User: The target is a SaV-like protein from an uncultured Caudovirales phage, possibly a single domain of it: MSFFVKKAEPKEIKIPQRIRNLDRASLLQWFDNSIMSLGASFDKWRYHDGPIGEVDDAIIALNNIWEELQGRVDAHN

The starting binder is this nanobody: DVQLVESGGGLVQPGGSLRLSCAASGDTFGIYIMGWYRQAPGKQRELVATIANSGSAIYADSVKGRFTISRDNAKNTVYLQMNSLRPEDTAVYYCNAARFRANLEIISYWGQGTLVTVSS

Computed backbone of the complex, before any changes:
Amino acid sequence: MSFFVKKAEPKEIKIPQRIRNLDRASLLQWFDNSIMSLGASFDKWRYHDGPIGEVDDAIIALNNIWEELQGRVDAHN
Amino acid sequence: DVQLVESGGGLVQPGGSLRLSCAASGDTFGIYIMGWYRQAPGKQRELVATIANSGSAIYADSVKGRFTISRDNAKNTVYLQMNSLRPEDTAVYYCNAARFRANLEIISYWGQGTLVTVSS
């Protein structure tokens, strides 16, 4: 049915299962790695003809890990 | 793509030490979490240690205090110093490089492994 297109509602943010399954230490290690990867990939893109996709990878990882961290705090409140 | 080559495995007596090395080539080394995993015959591959590009490390409980992971970003190399080795440490040790892609899949690259045998 063509009108089963999802209505414009606030989208549920679906955090990938692999991020949701990480224990706290691993989640923080990935977050730390993504922070430094953003700097490194941006420098590589800007000065060394590096792929912009690595910058995008780092940004998206940071956003999703941050959402999971916030969700865990909210669940305890 | 990243190519990983392990070295340093061998036969050692209980209580002995070995140092494993993993040389990386290809993509930028500095965006990966590097790690060591091991697989004993008939067992699933298990985490030994991981190290972020910052130097932050996580260890399996079974190796804490005995094994040390380190990385040399200038040489694109990760190390595993294994001290106080036990027969239970006998396994093929694999180097791993992992990062997230934008679709939030984890891309992993694996070496071919280096055999560590701890036996009297």

How does it sit on the target?

Reply: Its three CDR loops meet a mostly helical surface. CDR1 reaches target Asn33, Ser37 and Lys44, while CDR2 lies along target Gln29, Asp32 and Met36. In CDR3, Phe100, Leu104 and Ile106 cover a largely nonpolar patch around target Ile19 and Trp30, and Arg99 forms a salt bridge with target Asp57. Numbering is sequential along each chain, with no antibody scheme. All structures and binding effects here are computed, and none has been measured.

User: What do the changes I33R and S54G do?

Reply: They give a predicted gain. Binder Arg33 rests against target Gln29 and Trp30 as isoleucine did, probably using its long aliphatic stem, and replaces packing against target Asn33 with a backbone hydrogen bond. Gly54 gives up serine's hydrogen bond to target Asp32 and most contact with Met36. Elsewhere, binder Thr28 gains a hydrogen bond to target Glu54, and binder Ala52 meets Asp32. Neither change can be credited alone, and both enter the parent sequence.

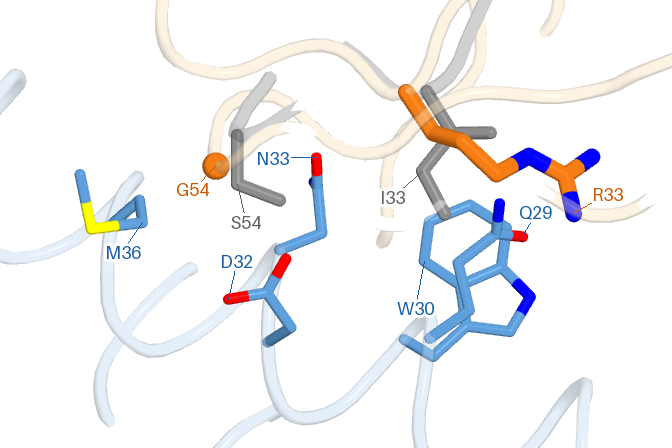
I33R and S54G near target Gln29, Trp30, Asp32, Asn33 and Met36, with old side chains gray, new ones orange and target residues blue. Dashes in these pictures mark polar contacts in a single prediction; the text goes by what most predictions agree on, which may be fewer bonds.

User: What about I58M with E105P?

Reply: Predicted affinity decreases sharply, and the candidate has no reliable placement. In the parent, Ile58 lies against target Ala25 and Gln29, and Glu105 pairs with target Arg18. Proline cannot make that salt bridge and restricts the backbone, while methionine is more flexible than isoleucine. Either could contribute.

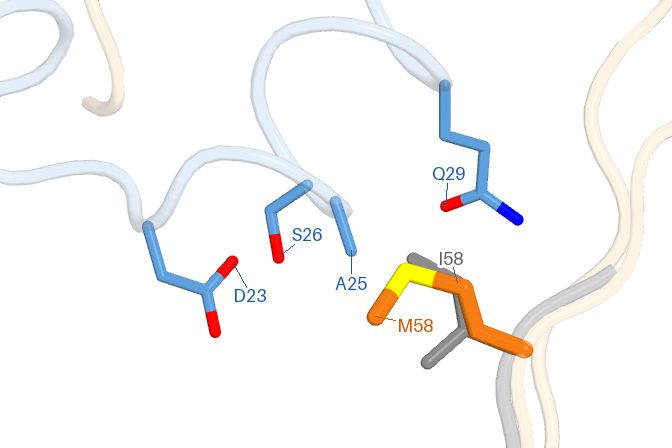
I58M overlaid on the parent's pose, near target Ala25, Ser26 and Gln29.

User: And I58Y with E105K?

Reply: This pair is predicted to be strongly deleterious, with no trustworthy binding geometry. Lysine would set a positive charge beside target Arg18, where glutamate offered a complementary one. Tyrosine may also be too bulky for isoleucine's place by target Ala25.

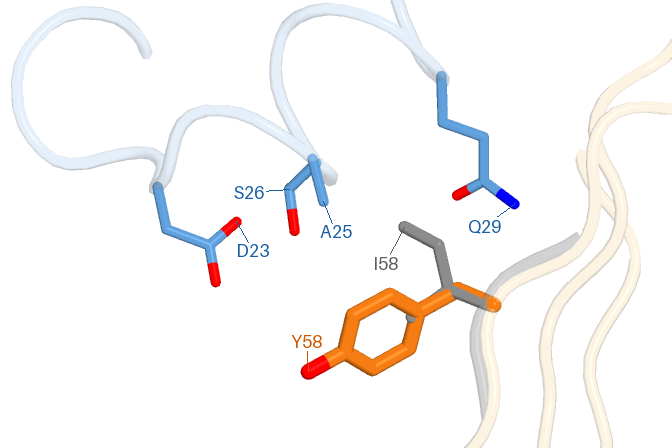
I58Y superimposed on the parent's pose, beside target Ala25, Ser26 and Gln29.

User: How does a candidate with I58S and L104F fare?

Reply: It shows a large predicted loss, and its position is uncertain. The parent's Leu104 nestles among target Pro16, Ile19, Ile60, Ala61 and Asn64, with a backbone hydrogen bond to Arg18. A rigid ring may fit there poorly, while serine removes most of the nonpolar surface at binder position 58.

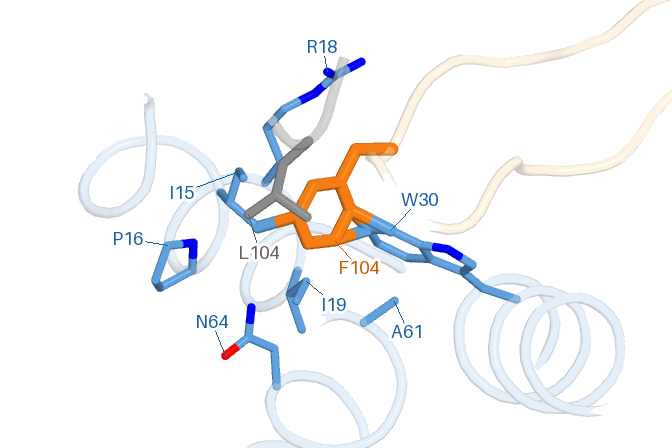
L104F among target Pro16, Arg18, Ile19, Trp30, Ala61 and Asn64.

User: What happens with Y32N and A102S?

Reply: The modelled interaction gets much weaker, and no dependable pose emerges. Binder Tyr32 only grazes target Asn33, whereas Ala102 sits against target Asp57 and makes a backbone hydrogen bond to it. Serine could in principle keep that bond, so the parent's contacts do not readily explain the result.

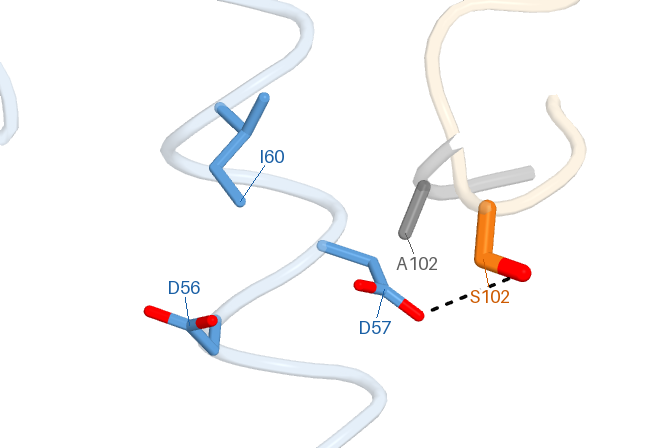
A102S beside target Asp56, Asp57 and Ile60.

User: What if G54S is combined with F100Y?

Reply: A steep loss is predicted, with the binder's placement unresolved. G54S restores the starting serine where glycine only skims target Asp32 and Met36. Phe100 is surrounded by target Arg18, Ile19, Trp30 and Ala61, where an added hydroxyl might be crowded or lack a partner. That is plausible, but F100Y is not isolated here.

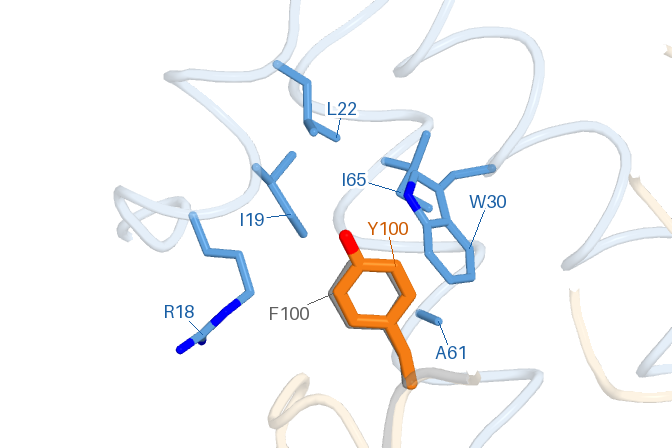
F100Y laid onto the parent's pose, among target Arg18, Ile19, Trp30 and Ala61.

User: How about S56K and I58S?

Reply: Predicted affinity decreases greatly, and the model cannot place the candidate with confidence. In the parent, binder Ser56 touches target Asp32 and makes a backbone hydrogen bond to Gln29. Lysine might seem to suit the aspartate, but it needs far more room, and Ile58's packing against target Ala25 and Gln29 is probably sacrificed too.

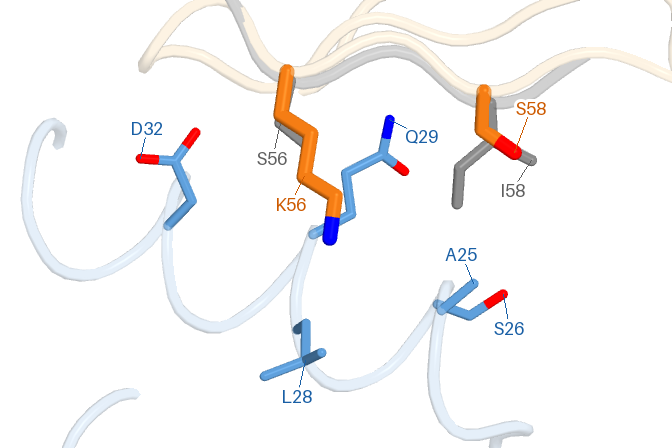
S56K and I58S overlaid on the parent's pose, near target Ala25, Gln29 and Asp32.

User: What do A57T and A102N do?

Reply: Together they are predicted to be highly deleterious, leaving the pose in doubt. Binder Ala57 has only marginal contact with target Gln29, while Ala102 lies directly against target Asp57. Asparagine may be too large for that close approach, though threonine could also disturb CDR2.

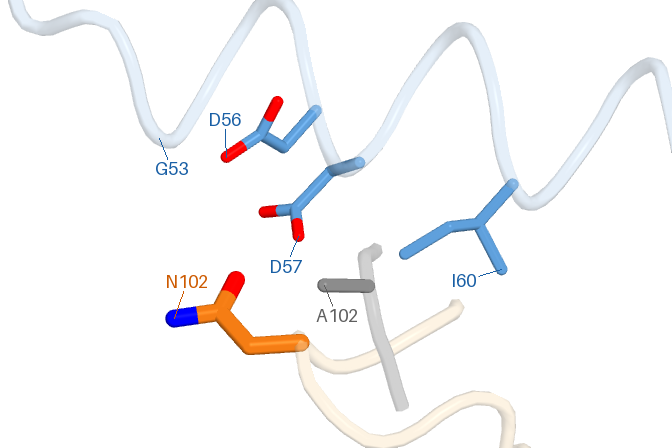
A102N near target Gly53, Asp56, Asp57 and Ile60.

User: And A52V with G55Y?

Reply: Predicted affinity increases. Val52 keeps alanine's contacts with target Asp32 and Asn33 and also reaches Gln29, suggesting that it fills space against the helix. Tyr55 makes no consistent target contact, where glycine brushed Asp32. Binder Ser56 gains a hydrogen bond to Asp32, while the Thr28 bond to target Glu54 and the Asn53 backbone bond to target Asn33 disappear. Valine offers the more direct explanation, but tyrosine could influence the loop's shape. Both join the parent sequence.

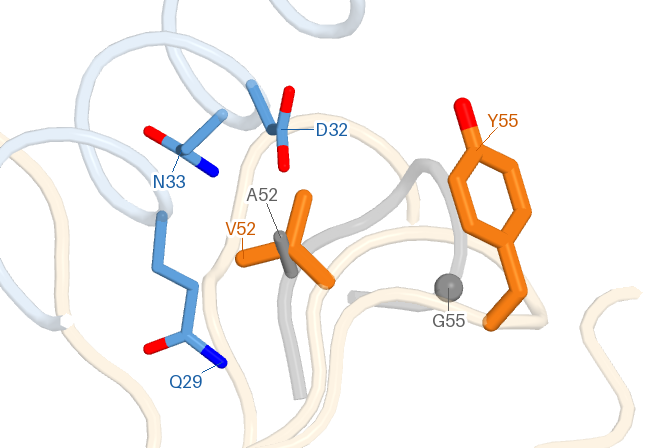
A52V and G55Y beside target Gln29, Asp32 and Asn33.

User: What comes of R33F and S56K?

Reply: The result is a large predicted loss, without a credible pose. Phenylalanine replaces the flexible arginine lying against target Gln29 and Trp30 with a broad ring. Lysine removes the binder's Ser56 hydroxyl, a likely source of its hydrogen bond to target Asp32. The two effects cannot be separated.

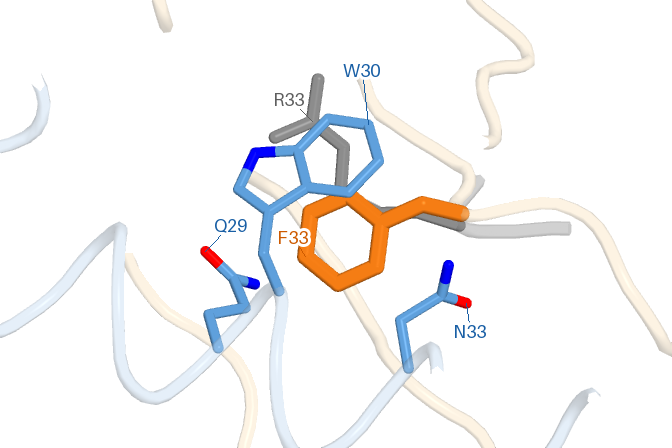
R33F near target Gln29, Trp30 and Asn33.

User: How do T50N and V52K fare?

Reply: The modelled interaction becomes far weaker, and the arrangement is uncertain. Thr50 hydrogen bonds to target Gln29 through both side chain and backbone, a geometry that asparagine may not reproduce. Lysine would put a long, charged side chain where compact Val52 meets target Gln29, Asp32 and Asn33.

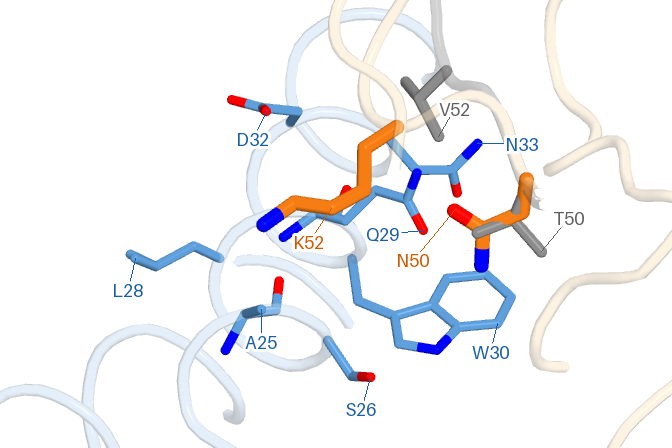
T50N and V52K superimposed on the parent's pose, near target Gln29, Trp30, Asp32 and Asn33.

User: What about Y32W and I58R?

Reply: Predicted affinity decreases markedly, and the binder adopts a different pose. Arg58 forms a salt bridge with target Glu67, in place of isoleucine's contacts with Ala25 and Gln29. Binder Trp32 has no lasting contact, where tyrosine grazed target Asn33. The new charge pair apparently does not compensate for leaving the parent's arrangement.

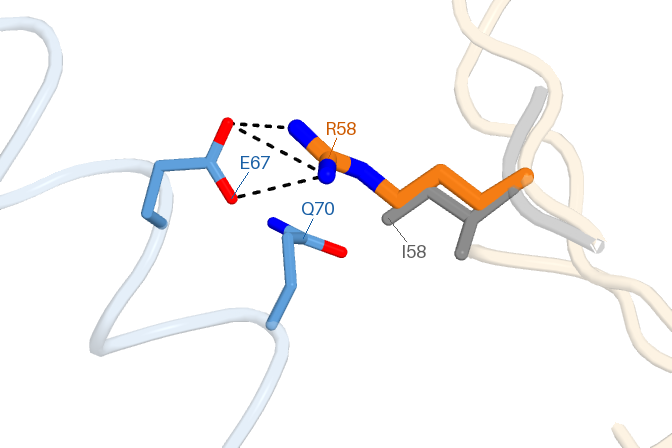
I58R near target Glu67 and Gln70, with the parent binder laid onto the new pose.

User: And G30L with V52I?

Reply: These bring a large predicted loss. Binder Leu30 meets target Ala40, where glycine skimmed Ser37, and Ile52 keeps valine's partners. Binder Asp27 gains a salt bridge to target Lys44 and Leu104 gains contact with target Ile19, but Ser56 loses both its packing and its hydrogen bond with target Asp32. The extra bulk may displace CDR2, although the contacts do not clearly account for so large a drop.

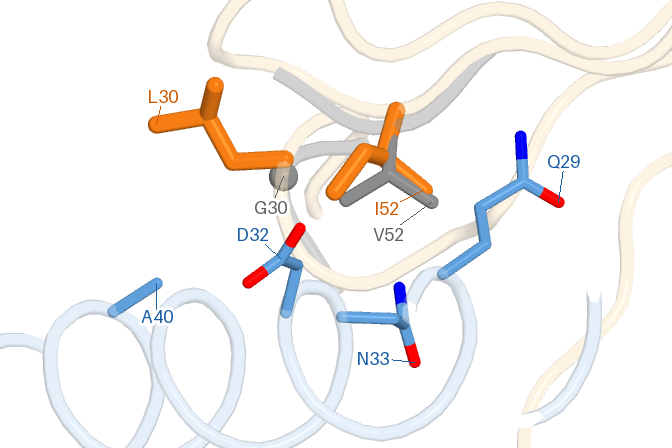
G30L and V52I with target Gln29, Asp32, Asn33 and Ala40.

User: What happens with N53I and F100I?

Reply: The combination is predicted to be strongly deleterious. Ile53 still touches target Met36. Ile100 keeps target Trp30 and adds Ile65, but loses phenylalanine's contacts with Arg18, Ile19 and Ala61. Binder Ser56 also loses its hydrogen bonds to target Gln29 and Asp32, and Ile31 leaves target Glu54. New contacts from binder Tyr55 to Asp32, and from Ala102 to target Ile60 and Asn64, seem insufficient. Hydrophobicity alone may not replace the ring's shape.

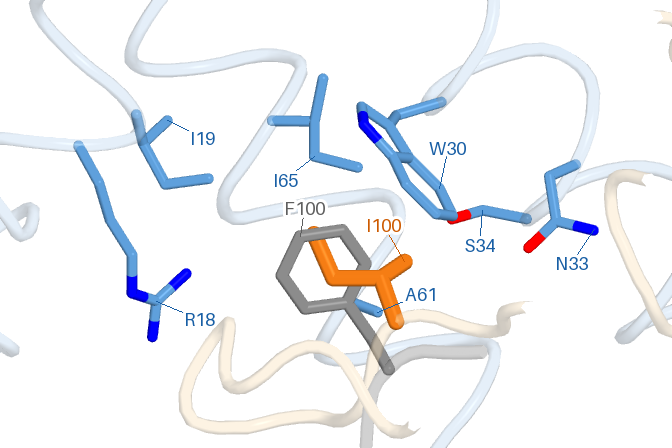
F100I among target Arg18, Ile19, Trp30, Ala61 and Ile65.

User: How about R99T and F100N?

Reply: The modelled interaction gets much weaker, with no convincing placement. Threonine cannot reproduce Arg99's salt bridge to target Asp57, and small, polar asparagine is a poor match for the patch around target Ile19 and Trp30. Neighbouring CDR3 anchors are probably lost together.

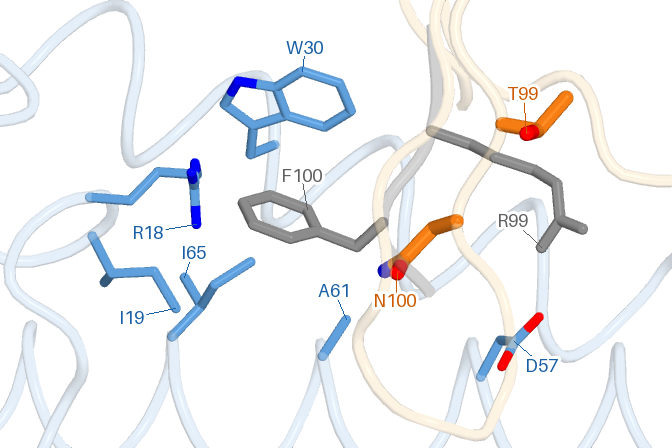
R99T and F100N overlaid on the parent's pose, near target Ile19, Trp30, Asp57 and Ala61.

User: What do V52S and A57P do?

Reply: A major loss is predicted, and the pose is unreliable. Serine lacks the methyl groups with which valine meets target Gln29, Asp32 and Asn33. Binder Ala57 hardly contacts Gln29, but proline there could distort the backbone between Ser56 and Ile58, which both engage the target.

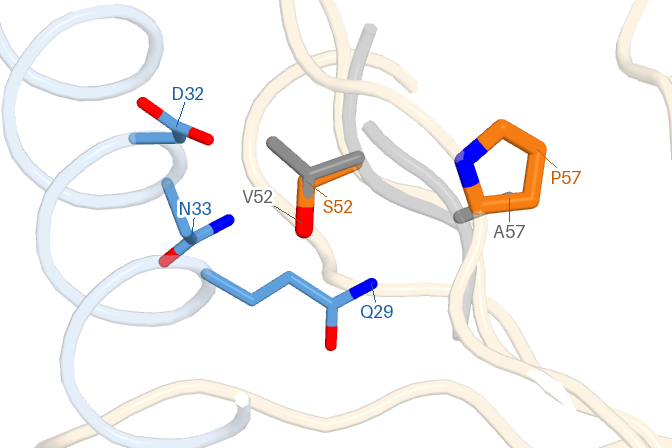
V52S and A57P laid onto the parent's pose, beside target Gln29, Asp32 and Asn33.

User: And I51L with A102D?

Reply: Predicted affinity decreases steeply, and no well-supported pose is found. Binder Ile51 only brushes target Gln29, so leucine's effect may be internal. Aspartate at position 102 would face target Asp57, with target Asp56 nearby, making charge repulsion a reasonable suspicion.

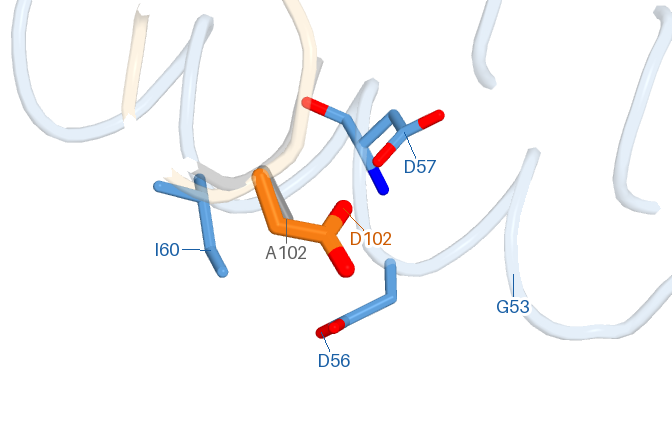
A102D superimposed on the parent's pose, near target Gly53, Asp56, Asp57 and Ile60.

User: Which design comes out best overall?

Reply: The one carrying I33R, A52V, S54G and G55Y. It shows a large predicted gain over the start, with moderate confidence in its interface. Its sequence is: DVQLVESGGGLVQPGGSLRLSCAASGDTFGIYRMGWYRQAPGKQRELVATIVNGYSAIYADSVKGRFTISRDNAKNTVYLQMNSLRPEDTAVYYCNAARFRANLEIISYWGQGTLVTVSS

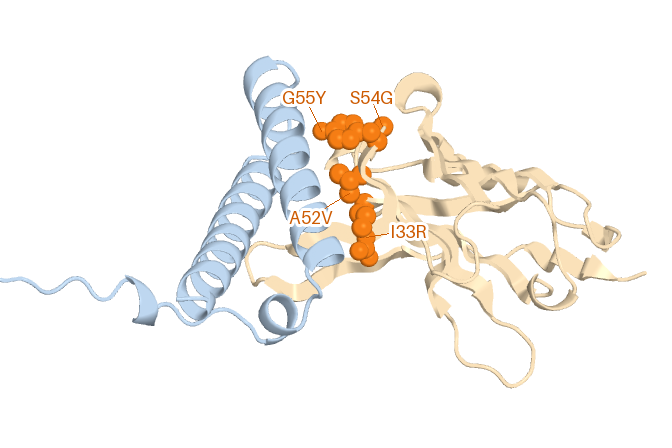
The whole final complex, with the target pale blue, the binder pale orange and side chains that differ from the start as orange spheres.

User: What does this target want from a binder?

Reply: The predictions favor keeping CDR3's fit: Phe100 against target Ile19 and Trp30, aliphatic Leu104 and Ile106 nearby, positive Arg99 and small Ala102 at target Asp57, and acidic Glu105 near target Arg18.

Along target Gln29 to Asn33, they favor the binder's long, flexible Arg33, compact nonpolar Val52 and Ile58, and small hydrogen-bonding Thr50 and Ser56, in a loop that also carries Gly54 and Tyr55. Binder Thr28 and Ile31 extend the interface to target Lys44 and Ser37.

The modelled results argue against replacing Phe100 or Ile58, enlarging Ala102, putting lysine at binder positions 52 or 56, and placing like charges opposite target Arg18 or Asp57. Every candidate changes two positions, so these preferences for individual residues remain inferences.